Researcher: The target is a bacterial MoaD/ThiS family protein: MQIVLRSNFDIAGMQGGDTVELREGASVRSLLDLVAQRCQLTLIDSKSGQIKGSDFTIILNGKEYPFWPQGLATPLQDADVVQILVMPLAGG

The starting nanobody, numbered sequentially along its chain, is: QVQLQESGGGLVQAGGSLRLSCVASGRTSSNNIDVWFRQAPGKERKFVAAIDNGGANYAESVKGRFTISRDNAKNTVHLQMNSLKPEDTAVYYCHSIDLNTQERYWGKGTQVTVSS

Predicted complex (target, then binder):
Amino acid sequence: MQIVLRSNFDIAGMQGGDTVELREGASVRSLLDLVAQRCQLTLIDSKSGQIKGSDFTIILNGKEYPFWPQGLATPLQDADVVQILVMPLAGG
Amino acid sequence: QVQLQESGGGLVQAGGSLRLSCVASGRTSSNNIDVWFRQAPGKERKFVAAIDNGGANYAESVKGRFTISRDNAKNTVHLQMNSLKPEDTAVYYCHSIDLNTQERYWGKGTQVTVSS
């Protein structure tokens, strides 16, 4: 299963938009864990299990993370487009 | 119902250029992500380029050589391919995701063959 990964900044190990290969039935969480490992970033708060929304916005096929009914357990489909946006913090 | 049809493929010498087109008939919204993929025989499908209202992005292997563009008034997506190499030989597919409805569409593909 192949996922199209996009970002608004260069992320170490990912350049210019690319395909990430995952096993069938993999969740958005599995993708984010792989990205975090490759880029040495923390995308998910270990205590809450939620996206660190002050630092990142994650978008699946044009829908932002808070609006996914299954949250991080949302199963991915072949050719899904996932965007990872590093958000500048307003006022600090 | 949306139907995607690719055109512009063919045989070309290395270093040459081709321009692919993907026409989306029946499309009623411009809020889409349009993607080009390619697949060589016996290989996994690979991302080539994507475009939406926010801009375009490319696979590293084609950056600087390929340009994706979109004409929303004609519901057409283009892939300008310059400096073609034999490793660009593949069937090229257009793919579209409607960001409002989450509906997905695939074209049937167009063959590009780059001879050395």
């Amino acid at each position: 299963m192949q996922i199209v990964l996009r970002s608004n900044f260069d992320i170490a190990g990912m350049q210019g938009g690319d395909t990430v290969e995952l096993r069938e039935g993999a969740s958005v969480r599995s993708l984010l864990d792989l990205v975090a490992q490759r880029c040495q970033l923390t995308l998910i708060d270990s205590k809450s299990g939620q996206i660190k929304g002050s630092d990142f916005t994650i978008i699946l096929n044009g829908k932002e993370y808070p609006f996914w009914p299954q949250g991080l357990a949302t199963p991915l489909q072949d050719a899904d487009v996932v965007q990872i946006l590093v958000m500048p913090l307003a006022g600090g | 119902q949306v139907q995607l049809q690719e055109s512009g493929g063919g045989l070309v010498q290395a270093g040459g250029s081709l321009r692919l087109s993907c026409v989306a008939s029946g499309r009623t919204s411009s809020n889409n992500i349009d993607v080009w993929f390619r697949q060589a025989p016996g290989k996994e499908r690979k991302f080539v380029a994507a475009i939406d209202n926010g801009g375009a992005n490319y696979a590293e292997s084609v950056k600087g050589r390929f340009t994706i563009s979109r004409d929303n008034a004609k519901n057409t997506v283009h892939l300008q391919m310059n400096s073609l190499k034999p490793e660009d030989t593949a069937v090229y597919y257009c793919h579209s995701i409607d960001l409002n409805t989450q509906e997905r569409y695939w074209g049937k593909g167009t063959q590009v063959t780059v001879s050395s």

Modeller: All structures and binding effects here are computed estimates that experiments would have to confirm.

Researcher: The first candidate makes two CDR3 mutations, Q102->L and R104->Q. Q102 hydrogen-bonds to the target's N61 backbone and rests against its K63, while R104 touches Q77 and forms a salt bridge with D80. What happens?

Modeller: The calculation disfavors the pair and finds no reliable binding pose. Leucine cannot make the side-chain hydrogen bond and glutamine lacks the charge, so either loss could be responsible.

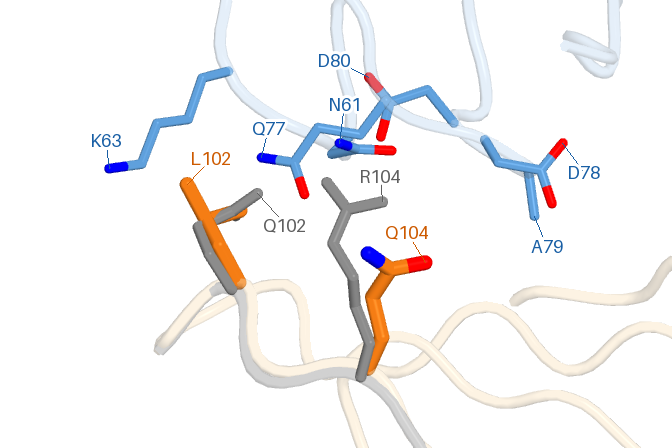
Q102->L and R104->Q overlaid on the parent's pose near target N61, K63 and D80, with old side chains gray, new ones orange and target residues blue. Dashes in these pictures mark polar contacts in a single prediction; the description keeps to bonds found in a majority of the models.

Researcher: In CDR2, N57 lies against the target's R6 and hydrogen-bonds to it. What about N57->D?

Modeller: That is predicted to be advantageous, and it becomes the parent. D57 forms a salt bridge with R6 and touches G16. Nearby, binder A50 meets R6, Y58 pairs backbones with G17, and the nanobody's own K63 bonds to the Q15 backbone. A negative charge beside the arginine probably settles this whole region.

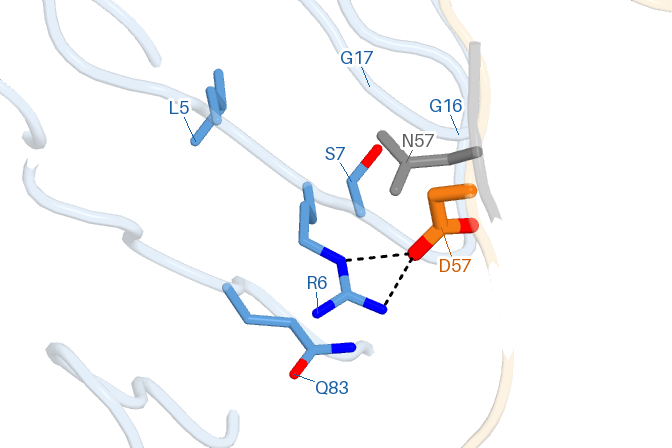
N57->D beside target R6, G16 and G17.

Researcher: What does Q102->R do on its own, replacing the glutamine that contacts target N61 and K63?

Modeller: It is strongly disfavored, with no dependable pose. A long, positive side chain may sit poorly beside the target's lysine.

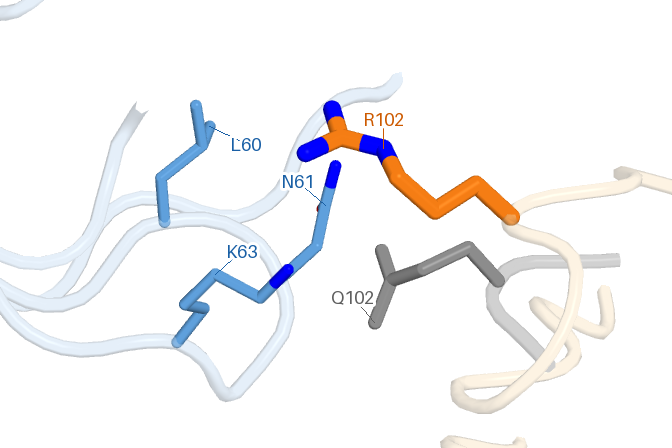
Q102->R near target L60, N61 and K63.

Researcher: L99 in CDR3 rests on the target loop at N61 and G62. How does L99->I fare?

Modeller: The calculation favors it, so it carries forward. I99 touches only G62, but binder I97 now reaches V81. Branching closer to the backbone may shape CDR3 so that this hydrophobic pair can meet.

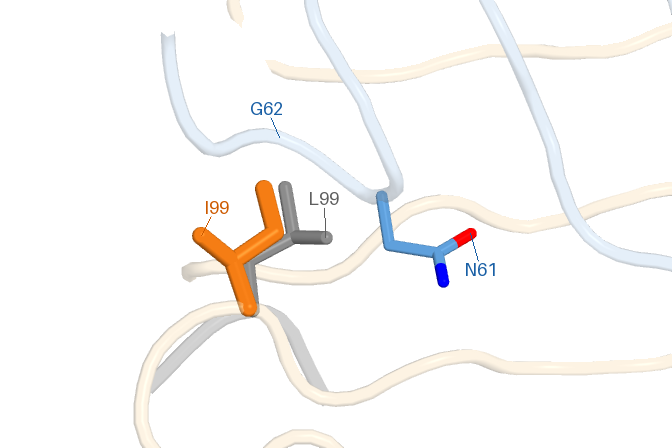
L99->I at target N61 and G62.

Researcher: Suppose I99->L is combined with E103->D. I99 touches target G62, and E103, also in CDR3, has no lasting contact.

Modeller: This is predicted to be damaging. L99 regains N61, binder I97 loses V81, and D103 makes no stable contact either. That mirrors the previous candidate and points to position 99, though the aspartate may contribute.

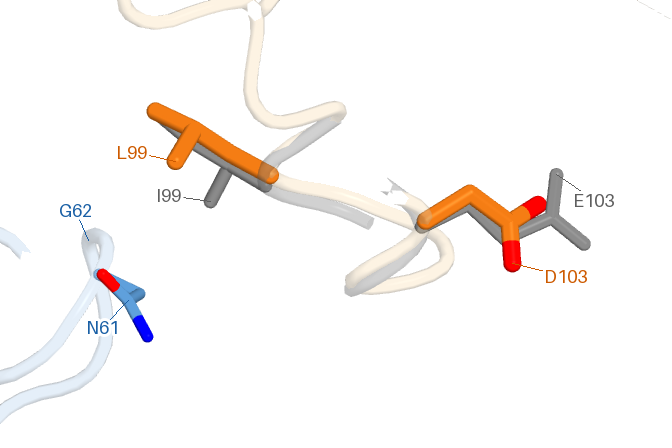
I99->L and E103->D, shown with target N61 and G62.

Researcher: I97 itself sits against target N61 and V81. What about I97->L?

Modeller: It is predicted to be tolerated, without a gain, so the parent stays. L97 keeps N61 but loses V81, which suggests that the V81 contact cannot fully explain the preference at position 99.

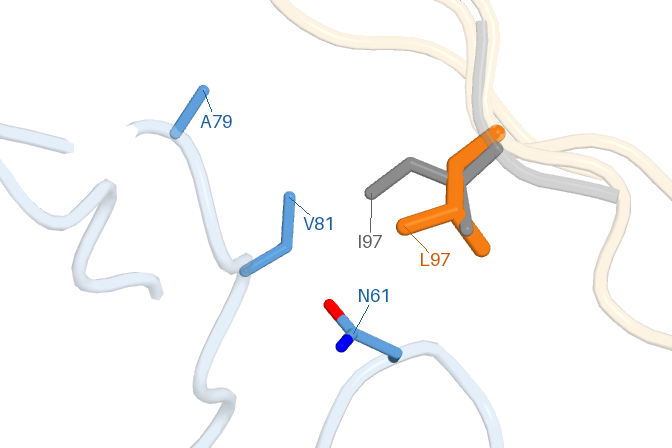
I97->L among target N61, A79 and V81.

Researcher: Y58 in CDR2 makes a backbone-to-backbone hydrogen bond with target G17. How does Y58->E compare?

Modeller: The calculation sees little difference. E58 only grazes Q15 and G17, while binder G55 gains a backbone hydrogen bond to R6, perhaps offsetting the lost one. The parent keeps its tyrosine.

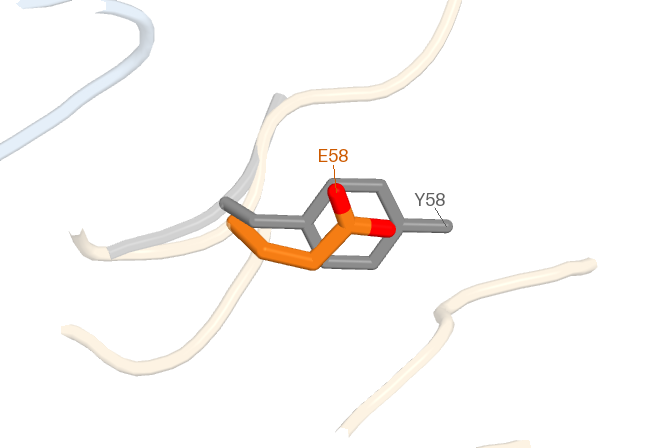
Y58->E, with no target residue near enough to draw.

Researcher: And Y58->N, putting a small neutral residue at that same G17 contact?

Modeller: Again the predicted effect is neutral, and it is not kept. N58 just brushes target Q15, G16 and G17. Neither the aromatic ring nor its backbone bond seems essential.

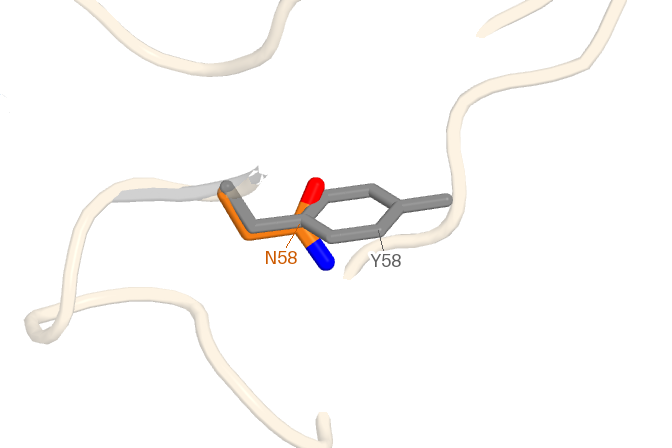
Y58->N, with no target residue within drawing range.

Researcher: D57 touches target G16 and has the salt bridge to R6. What does D57->N do in the current parent?

Modeller: The reversal is disfavored by the calculation. The salt bridge becomes a hydrogen bond, and although binder G55 bonds to R6, the A50 contact with R6 and the Y58 bond to G17 disappear. Since the two side chains are similar in size, charge is the likely difference.

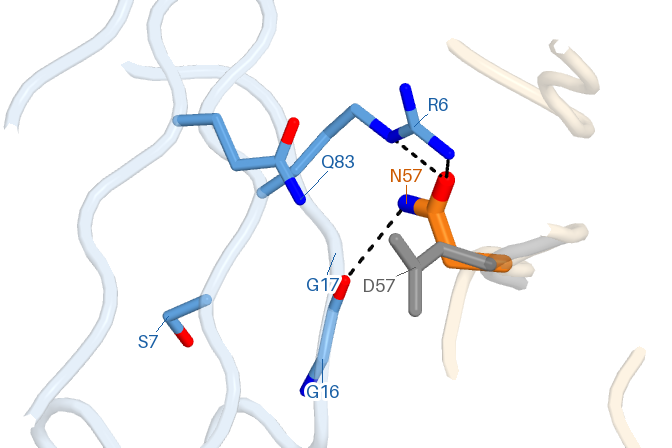
D57->N near target R6, G16 and G17.

Researcher: D52 in CDR2 also forms a salt bridge with target R6. What about D52->G?

Modeller: That is predicted to be severely damaging, and the nanobody has no convincing placement. Glycine removes the charge and may loosen the loop. D57 apparently cannot hold this region alone.

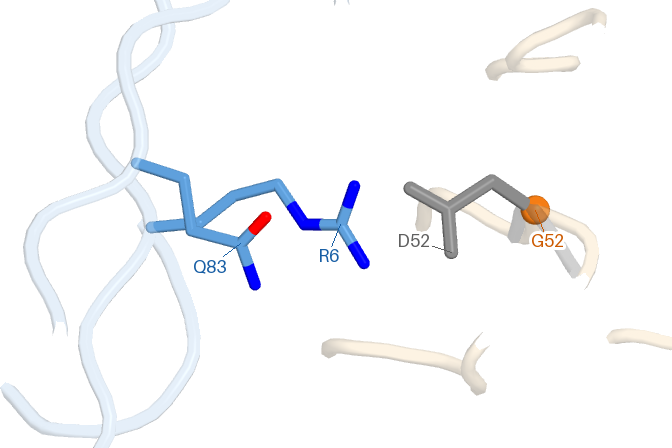
D52->G overlaid on the parent's pose beside target R6 and Q83.

Researcher: Take D52->T with Q102->Y, replacing the residues that bond to target R6 and the N61 backbone.

Modeller: The calculation strongly disfavors them, again leaving the pose uncertain. Threonine cannot form the salt bridge, and tyrosine is much bulkier than glutamine. Both positions have fared badly when changed alone, so I cannot single out either.

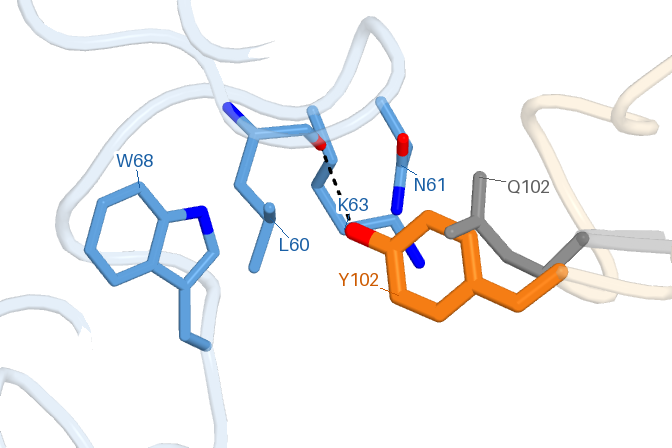
Q102->Y near target N61, K63 and W68.

Researcher: A59 in CDR2 hardly reaches target G17. Does A59->T matter?

Modeller: It comes out as tolerated, about level with the parent, which stays. T59 skims G17 and D18. Elsewhere, binder R104 lies closer against D80 and R45 loses a hydrogen bond to Q2. Position 59 is probably too peripheral for this small addition to count.

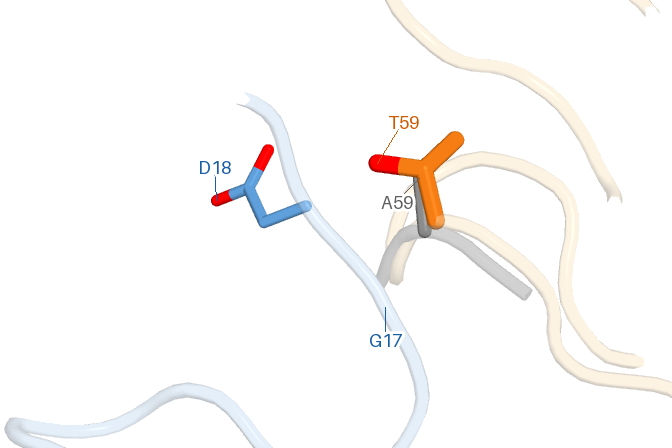
A59->T beside target G17 and D18.

Researcher: What about R104->G, at the arginine that touches target Q77 and pairs with D80?

Modeller: The prediction is that it is very damaging. G104 has no persistent target contact. Losing the salt bridge is a likely cause, and glycine may also make CDR3 too flexible.

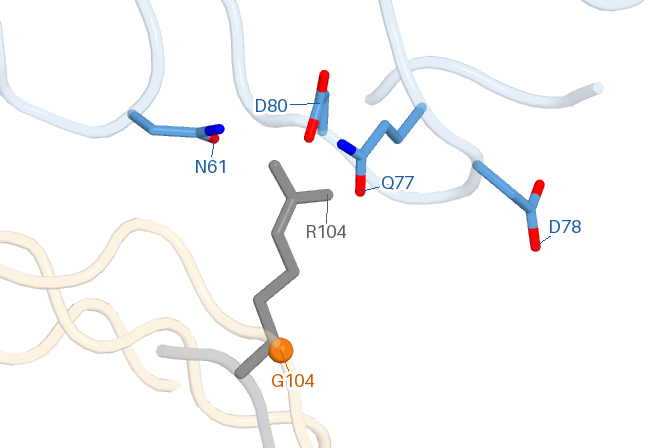
R104->G near target Q77, D78 and D80.

Researcher: Consider H95->Y with R104->K. H95 in CDR3 rests on target A79, and R104 contacts Q77 and D80.

Modeller: Together they are favored by the calculation and become the parent. Y95 stays against A79 and hydrogen-bonds to its backbone. K104 keeps the D80 salt bridge and trades Q77 for a bond to the D78 backbone. In the framework, R45 gains packing against Q2, and F47 against T19. Both new side chains seem well placed to reach this acidic loop's backbone, but their separate contributions are unknown.

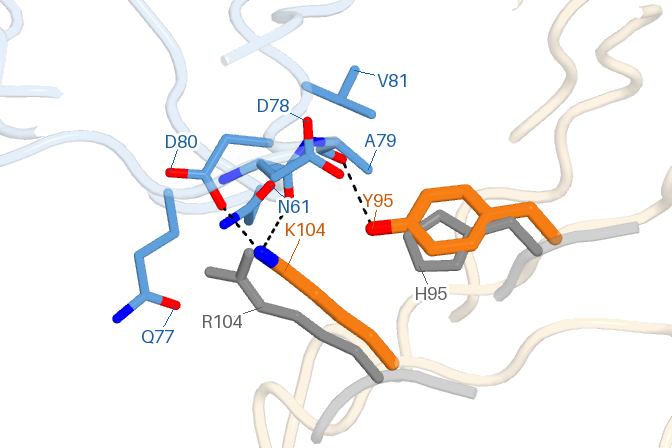
H95->Y and R104->K at target D78, A79 and D80.

Researcher: I99 still rests on target G62. How does I99->R do?

Modeller: It is heavily disfavored. R99 still touches G62, but binder R45 loses its packing on Q2, and F47 loses both its packing and its backbone bond with T19. The long, charged side chain may shift the whole nanobody, though the local contacts do not show why.

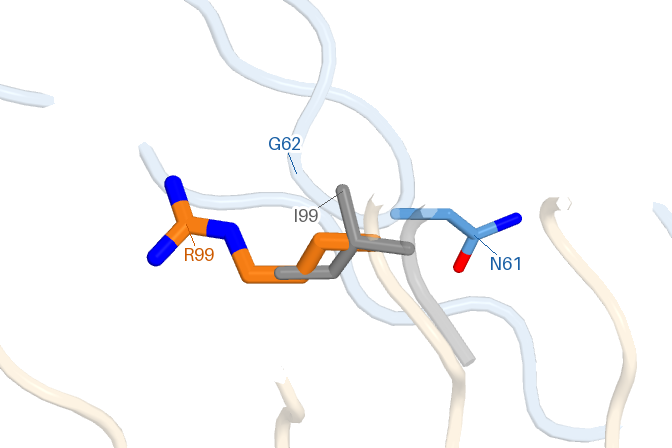
I99->R beside target N61 and G62.

Researcher: Y95 lies against target A79 and bonds to its backbone. What about Y95->W?

Modeller: The calculation predicts substantial damage. W95 touches A79 and V81 but loses the hydrogen bond. Binder I97 loses V81, K104 switches its bond from the D78 backbone to Q77, and R45 loses packing on Q2, although F37 gains A79. The larger ring lacks tyrosine's hydroxyl and probably crowds its neighbors.

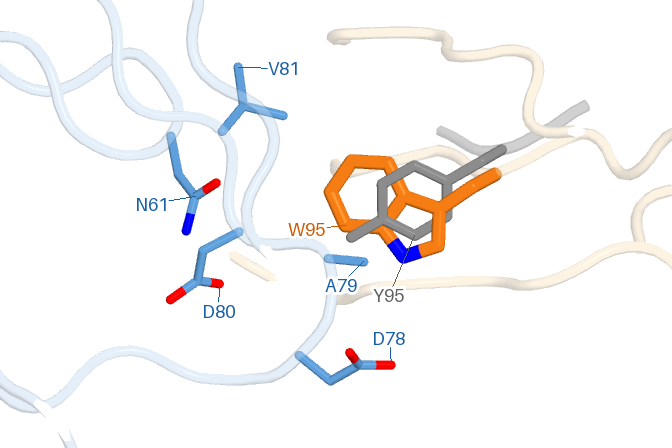
Y95->W among target D78, A79 and V81.

Researcher: Which design comes out best overall?

Modeller: The one carrying N57->D, H95->Y, L99->I and R104->K. It is strongly favored over the start, and its interface is predicted with confidence.

Its sequence is: QVQLQESGGGLVQAGGSLRLSCVASGRTSSNNIDVWFRQAPGKERKFVAAIDNGGADYAESVKGRFTISRDNAKNTVHLQMNSLKPEDTAVYYCYSIDINTQEKYWGKGTQVTVSS

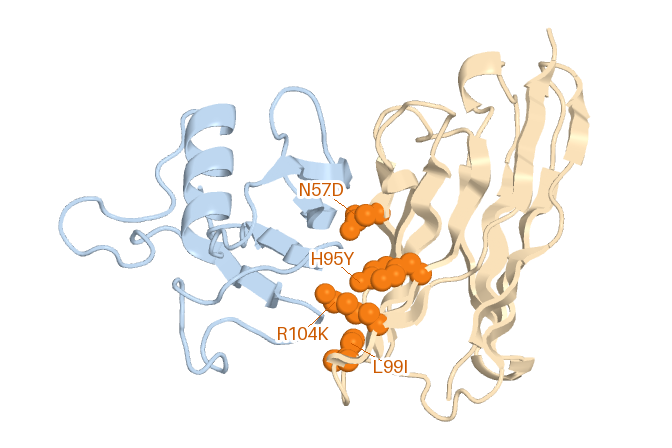
The final complex, with the target pale blue, the nanobody pale orange and side chains that differ from the start as orange spheres.

Researcher: What does this target want from a binder?

Modeller: The predictions favor complementary charges at two sites: aspartates at binder positions 52 and 57 for the target's R6, and a positive side chain at 104 for its D80. The best arrangement pairs K104 with Y95, both bonding to the backbone of the target's D78 and A79. At the target loop from N61 to K63, the calculation prefers isoleucine at binder position 99 and glutamine at 102, with either isoleucine or leucine at 97.

The framework also carries part of the modelled interface, though no candidate mutates it. Binder F37 and F47 cover target V4, F47 also bonds to T19, R45 engages Q2 and D78, and W106 rests on A79.

Binder positions 58 and 59 accept the changes tried. The predictions argue against removing the charges at 52, 57 or 104, placing arginine at 99 or 102, and enlarging 95 to tryptophan.